Designing a nanobody against Gp44

Target, Gp44: MDHRLSSRIDAPYSDSEKAEDMRMMRIVLADYTRNGIATMTESEKVTYLSASLLSAYQLIRSVAGDEWVRSWLEAALYDVKNNPCAVEIRKPS

Starting nanobody: DVQLQASGGGSVQAGGSLRLSCVASQNIEDAISVGWYRQVPGSQRERVALIQLDSINYAGSVEGRFTISRDNAKNSIYLQMNNLKPEDSAVYYCRAYLIGSYWGQGTQVTVSS

Co-folded model of the target and the binder:
């Protein structure tokens, strides 16, 4: 089973596709910062991120289909079981 | 795929210093994050220090004592560990997150009281 958690679930994943995923993730992480996530309370961070995740989940089901999403969720479950979190919310200056 | 080679671990008395190094097999300048994690037997790997974009974050237990840095020309990540304590004893792993995690093989740090 392929456990890669990327935009290319169950498909070949070239260096150029990986670079594009990294570029998009930088944009999205920067958007979270611009929206003030670093200054939120811990409870507000959870509420905001839950809403963000639920929104992206519904949209990607619409764009990529439920089979794609099921495969992505299986990879995400594997990742959470085997890897610590890879990113943090930036501390305010 | 990216391979990471960790080194610099060893045994040291409390109050001592060690410098860990991690060399990547290819350029990792564009990684979403690079960092150091540590693990004691029976526990999950825990974050020690992380460079994410241009931000640096440390675990509270090491802040002020450890310094993460990188040298992109050498595809390398470093962890300077000062004022070491017995509770810092662990296997230390470097990680590069490039949409997918790439881990070093680990380097043992042992701090005697």
């Amino acid at each position: 089973m392929d456990h890669r958690l990327s935009s290319r679930i169950d498909a070949p994943y070239s260096d150029s596709e990986k670079a594009e995923d990294m570029r998009m993730m930088r944009i999205v992480l920067a958007d979270y910062t611009r929206n003030g996530i670093a200054t939120m309370t811990e409870s507000e961070k959870v509420t905001y991120l839950s809403a963000s995740l639920l929104s992206a989940y519904q949209l990607i089901r619409s764009v990529a289909g439920d089979e794609w999403v099921r495969s992505w969720l299986e990879a995400a479950l594997y990742d959470v079981k085997n890897n610590p979190c890879a990113v943090e919310i930036r501390k305010p200056s | 795929d990216v391979q990471l080679q960790a080194s610099g671990g060893g045994s040291v008395q409390a109050g001592g210093s060690l410098r860990l190094s991690c060399v990547a097999s290819q350029n990792i300048e564009d990684a979403i994050s690079v960092g150091w994690y540590r693990q004691v037997p029976g526990s999950q790997r825990e974050r020690v220090a992380l460079i994410q974009l241009d931000s640096i974050n440390y675990a509270g237990s090491v802040e002020g004592r450890f310094t993460i840095s990188r040298d992109n020309a050498k595809n390398s990540i470093y962890l300077q560990m000062n004022n070491l304590k017995p509770e810092d004893s662990a296997v230390y792993y470097c990680r590069a997150y490039l949409i997918g995690s790439y881990w070093g093989q680990g380097t043992q740090v042992t701090v005697s009281s």

Residues are numbered sequentially along each chain, without an antibody numbering scheme. The starting binder covered a target helix carrying K18, D21, M22, M25 and R26, mainly with CDR1 and CDR3. CDR2, part of CDR3 and several framework residues met the target loop from N83 to R90. All structures and binding outcomes here were computed, and none was measured in a laboratory.

Round 1. Consider N57S and I99P. In CDR2, N57 had only grazed the target loop near E88, while I99 in CDR3 had packed against target S6, D21, M22 and M25. The pair was predicted to improve binding and was carried forward. S57 hydrogen-bonded to target E88 and R90, and P99 kept contact with D21 and M25. New polar bonds or a stiffer CDR3 could explain the gain.

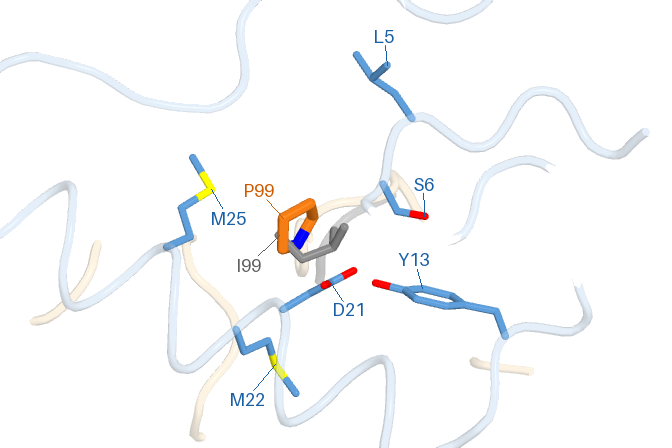
I99P beside target D21, M22 and M25, with the old side chain in gray, the new in orange and target residues in blue. Each close-up shows one of several predicted models, with close polar atoms joined by dashes; some don't hold up in repeat predictions, and the text doesn't count them.

Round 2. The edits were I32H and Q52R. I32 in CDR1 had rested on target M22, M25 and R26; Q52 in CDR2 had lain along target V87, E88 and R90, bonding to the E88 backbone. This variant of the best design so far was modelled as a far weaker binder and was dropped. It could not be placed reliably on the target. A polar ring among methionines, or a positive charge near target R90, may have been unfavorable.

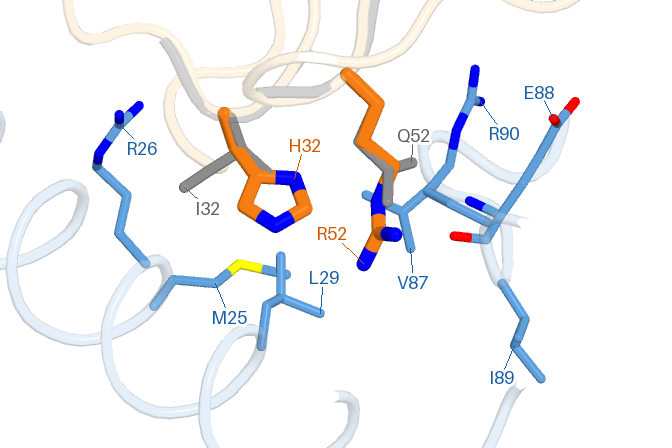
I32H and Q52R, laid onto the earlier design's pose, near target M25, R26, V87, E88 and R90.

Round 3. Next came I32L and Q52S, at the same helix and loop contacts. The prediction was greatly reduced binding, and neither edit stayed. L32 lost target M22, while S52 kept the backbone bond to target E88 but lost its packing. That bond alone was apparently insufficient; side-chain shape and reach probably mattered too.

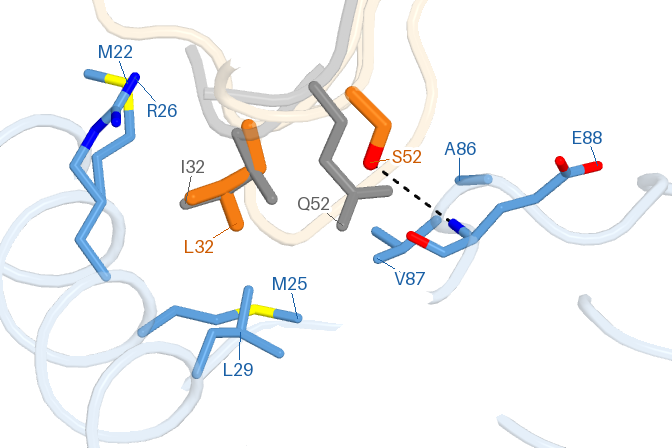
I32L and Q52S near target M22, M25, R26, V87 and E88.

Round 4. L50F and Q52L changed CDR2, where L50 had leaned on target E88 and Q52 had bonded to its backbone. The variant was predicted to bind more weakly than the best design so far and was set aside. F50 still met target E88, but L52 lost the backbone bond and the contact with R90. Leucine has no amide, so this polar stretch was probably less well satisfied.

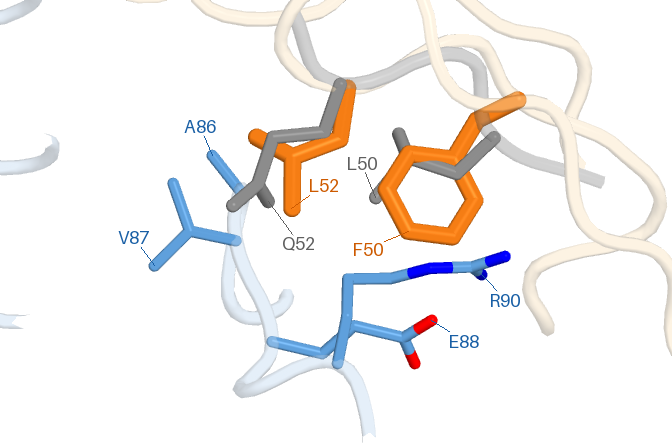
L50F and Q52L beside target V87, E88 and R90.

Round 5. Consider S57V and Y97F. S57 had hydrogen-bonded to target E88 and R90, and Y97 in CDR3 had packed against target M25, A86 and V87. Together the edits were expected to worsen binding, and they were discarded. F97 preserved the packing, whereas V57 only brushed target E88. Each edit removed a hydroxyl, but the visible loss was at 57.

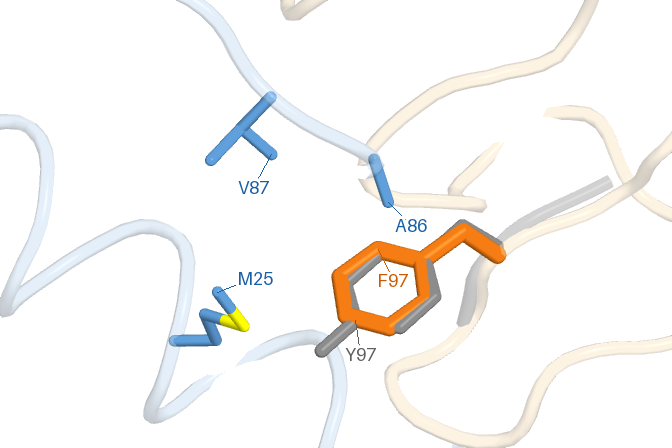
Y97F beside target M25, A86 and V87.

Round 6. S57D and Y97L replaced the same polar contact and aromatic ring. The result was a far weaker binder by prediction and was not kept. No dependable binding arrangement emerged. Aspartate might have repelled target E88, and leucine might have been too small to span the target's helix and loop.

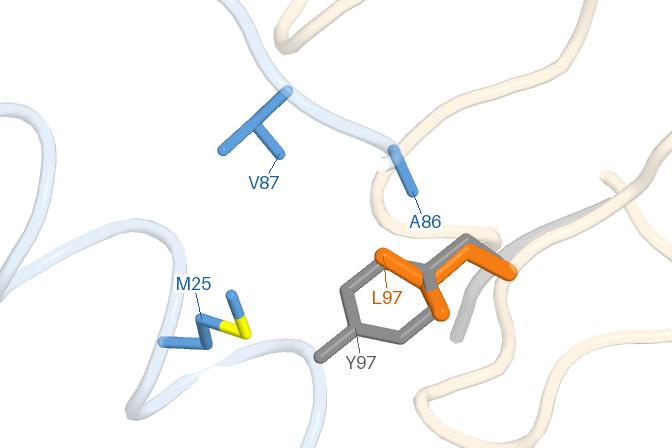
Y97L near target M25, A86 and V87.

Round 7. Q26N and A31D altered the fringe of CDR1. Binder Q26 had skimmed target D15 and K18, and A31 had skimmed target M22 and R26. The predicted effect was reduced binding, so both were dropped. N26 made no lasting contact, D31 remained marginal, and contacts with target C85 and R90 were lost elsewhere. The local contacts did not explain the decline.

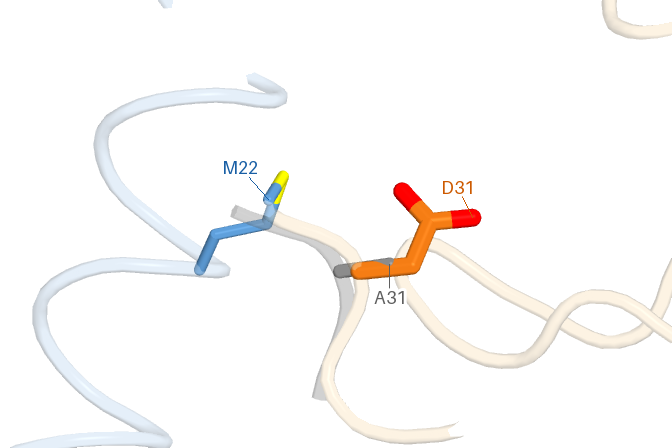
A31D beside target M22.

Round 8. The edits were L50D and G100R. L50 had rested against target E88, and G100 in CDR3 had scarcely reached target L5. This variant was modelled as a stronger binder and became the best design so far. D50 formed a salt bridge with target R90, and R100 packed against target Y13. Both plausibly helped, one by complementing a charge and the other by reaching more surface.

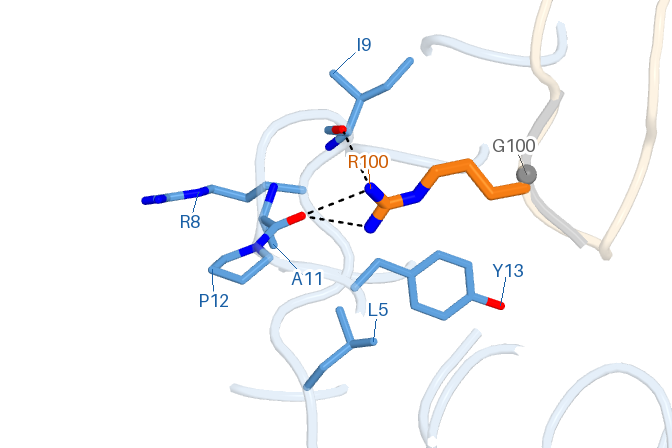
G100R beside target R8, A11 and Y13.

Round 9. Consider D30N and L98M. Both D30 in CDR1 and L98 in CDR3 had touched target M22, and D30 had also made a backbone hydrogen bond with target R26. The pair was predicted to improve binding and was adopted. N30 kept those contacts without a charge. M98 stayed on target M22 and added a backbone hydrogen bond with Y13, while binder Y102 settled against target K18. A better-seated CDR3 was a possible reason.

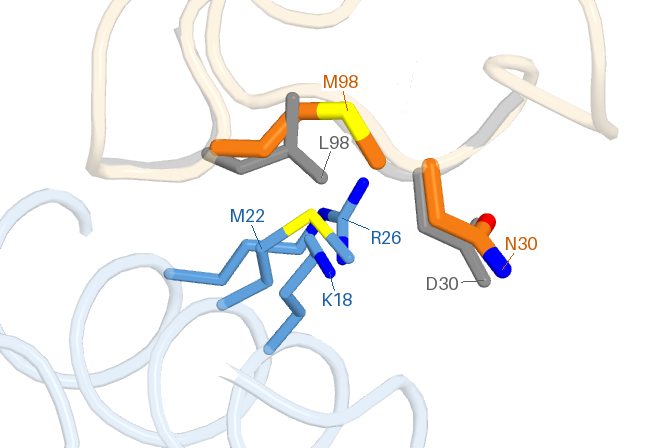
D30N and L98M near target K18, M22 and R26.

Round 10. S33F and D50N followed. S33 in CDR1 had bonded to the backbone of target A86, and D50 had paired with target R90. Relative to the best design so far, this was a weaker predicted binder, and it was left behind. F33 merely packed on target A86, and N50 traded the salt bridge for a hydrogen bond. Either loss of polar attraction could have been responsible.

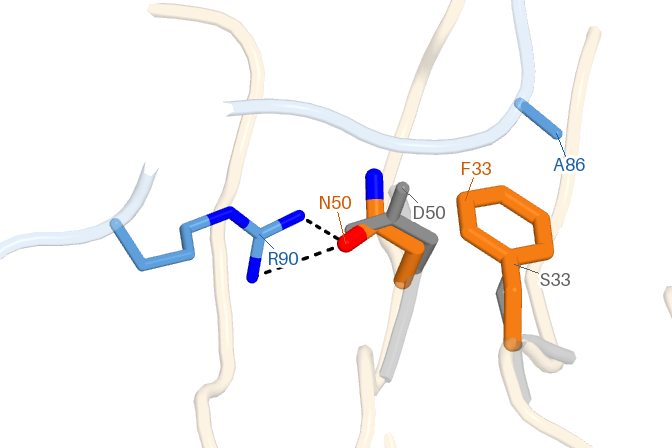
S33F and D50N beside target A86 and R90.

Round 11. Next were N30W and R100Y. N30 had met target M22 and R26, while R100, by then, lay on target Y13 and bonded to the backbone of R8 and A11. The calculation indicated reduced binding, and neither edit stayed. W30 retained only target M22, and Y100 just grazed target M1 and H3. Tyrosine probably could not replace arginine's flexible reach and hydrogen-bond donors.

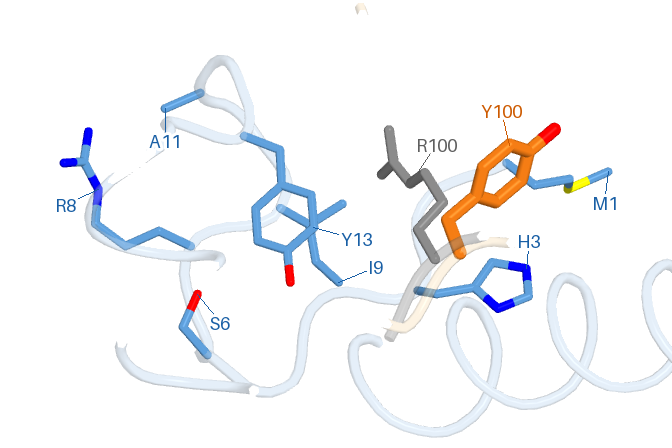
R100Y near target M1, H3, R8, A11 and Y13.

Round 12. I32Y and P99Y changed residues facing the target helix, where I32 had touched M22 and M25, and P99 had touched D21 and M25. The variant was predicted to bind far more weakly and was discarded. Y32 kept both methionines. Y99 reached target Y13 and hydrogen-bonded to D21 but left M25, and binder contacts with target R26 and R90 were lost. The bulky rings may have displaced the binder.

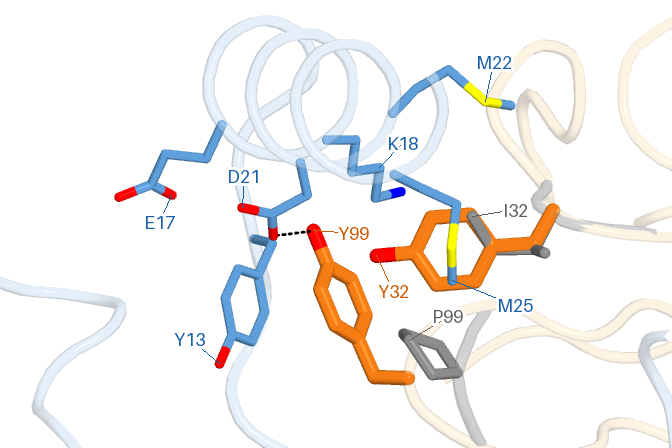
I32Y and P99Y near target Y13, D21, M22 and M25, with the old binder laid onto the new pose.

Round 13. Consider N30W and I32F, in a CDR1 stretch that had covered target M22, M25 and R26. They were expected to worsen binding and were not retained. W30 spread onto target K18 and A19, and F32 reached D21, but binder M98 lost target M22. The added bulk may have crowded a neighbor off the helix.

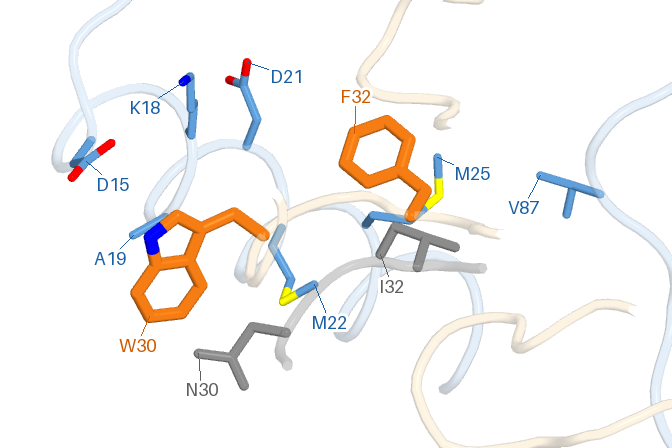
N30W and I32F near target K18, A19, D21, M22 and M25.

Round 14. I32V and Y97N shortened side chains that had shared target M25, with Y97 also covering target A86 and V87. The variant was a far weaker binder in the model and was dropped. V32 kept its methionine contacts, but N97 held only target A86, and binder N30 came off the helix. Losing the ring between the target's helix and loop was the likelier cause.

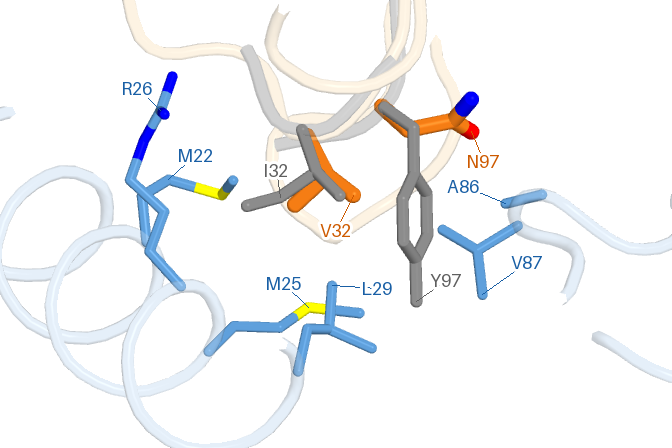
I32V and Y97N near target M22, M25, A86 and V87.

Round 15. The edits were N30E and L53F. N30 had touched target M22 and made a backbone bond with R26, on which L53 in CDR2 had also rested. Predicted binding was about the same, and the best design so far stood. E30 lost that bond, while F53 added target L29. The effects may have been small or may have cancelled.

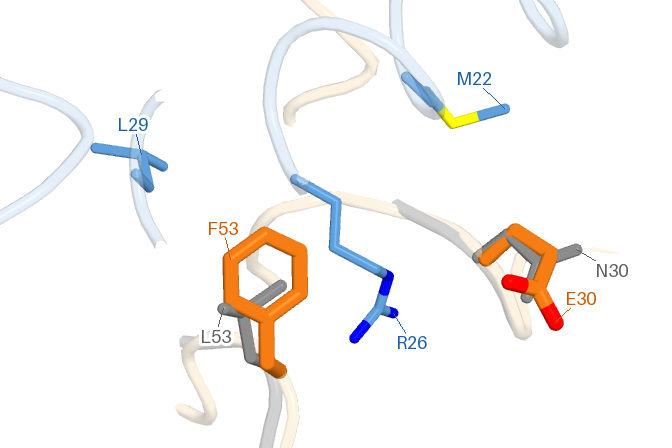
N30E and L53F near target M22, R26 and L29.

Round 16. Q52V and S57A returned to CDR2. Q52 had packed on target V87 and R90 and bonded to the E88 backbone, while S57 by then only brushed the loop. The variant was computed to bind more weakly and was set aside. Both new residues packed on target R90, and V52 kept V87, but the backbone bond was gone. Packing alone apparently did not replace it.

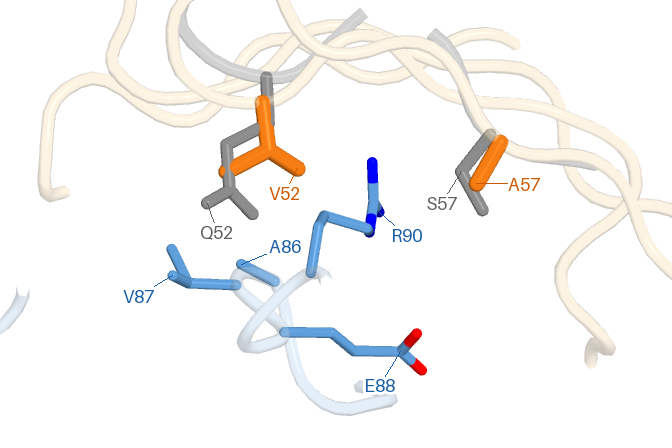
Q52V and S57A beside target V87, E88 and R90.

Round 17. Consider S33G and Q52F, which replaced the residues bonded to the backbone of target A86 and E88. They were predicted to worsen binding greatly and were not kept. G33 made no stable contact, and F52 packed broadly, reaching target L29, without a hydrogen bond. Leaving the target's backbone without these partners probably outweighed the extra surface.

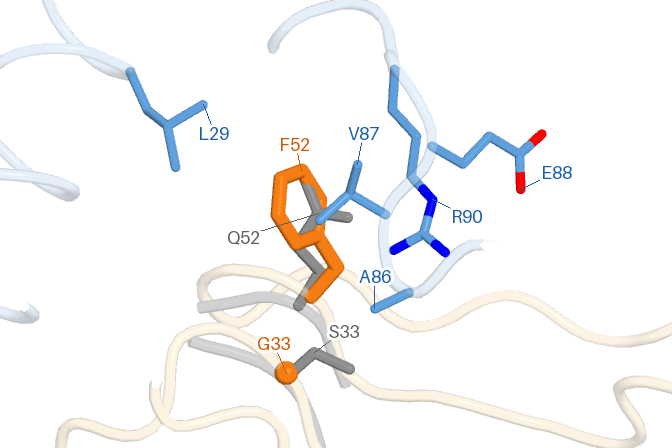
S33G and Q52F near target L29, A86, V87, E88 and R90.

The best design overall came from round 9 and carried D30N, L50D, N57S, L98M, I99P and G100R. It was predicted to bind far better than the starting nanobody, with a confidently modelled interface.

Final sequence: DVQLQASGGGSVQAGGSLRLSCVASQNIENAISVGWYRQVPGSQRERVADIQLDSISYAGSVEGRFTISRDNAKNSIYLQMNNLKPEDSAVYYCRAYMPRSYWGQGTQVTVSS

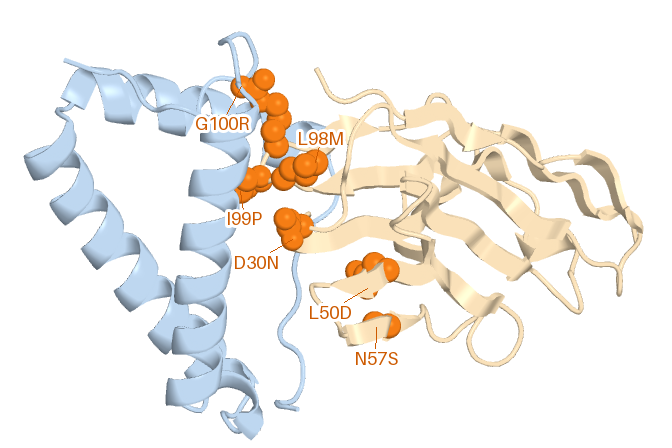
The final complex, with the target in pale blue, the binder in pale orange and side chains differing from the start as orange spheres.

Because edits always came in pairs, preferences at single positions remain inferences. At the target helix, the predictions favored a close nonpolar fit around M22 and M25, supplied by binder I32, M98 and P99, with the ring of Y97 bridging to target A86 and V87. Along the target loop, they favored hydrogen bonds to the backbone from binder S33 and Q52, a small polar residue at 57, and an acid at 50 facing target R90. Binder R47, R95 and W103 also held this loop but were never varied. A long hydrogen-bond donor, binder R100, suited target R8, A11 and Y13.

Every variant that replaced binder I32, S33, Q52 or Y97 was predicted to bind less well. The predictions thus favored keeping those residues, avoiding large rings at 30, 32 and 99, and not trading the loop's hydrogen bonds for nonpolar contact.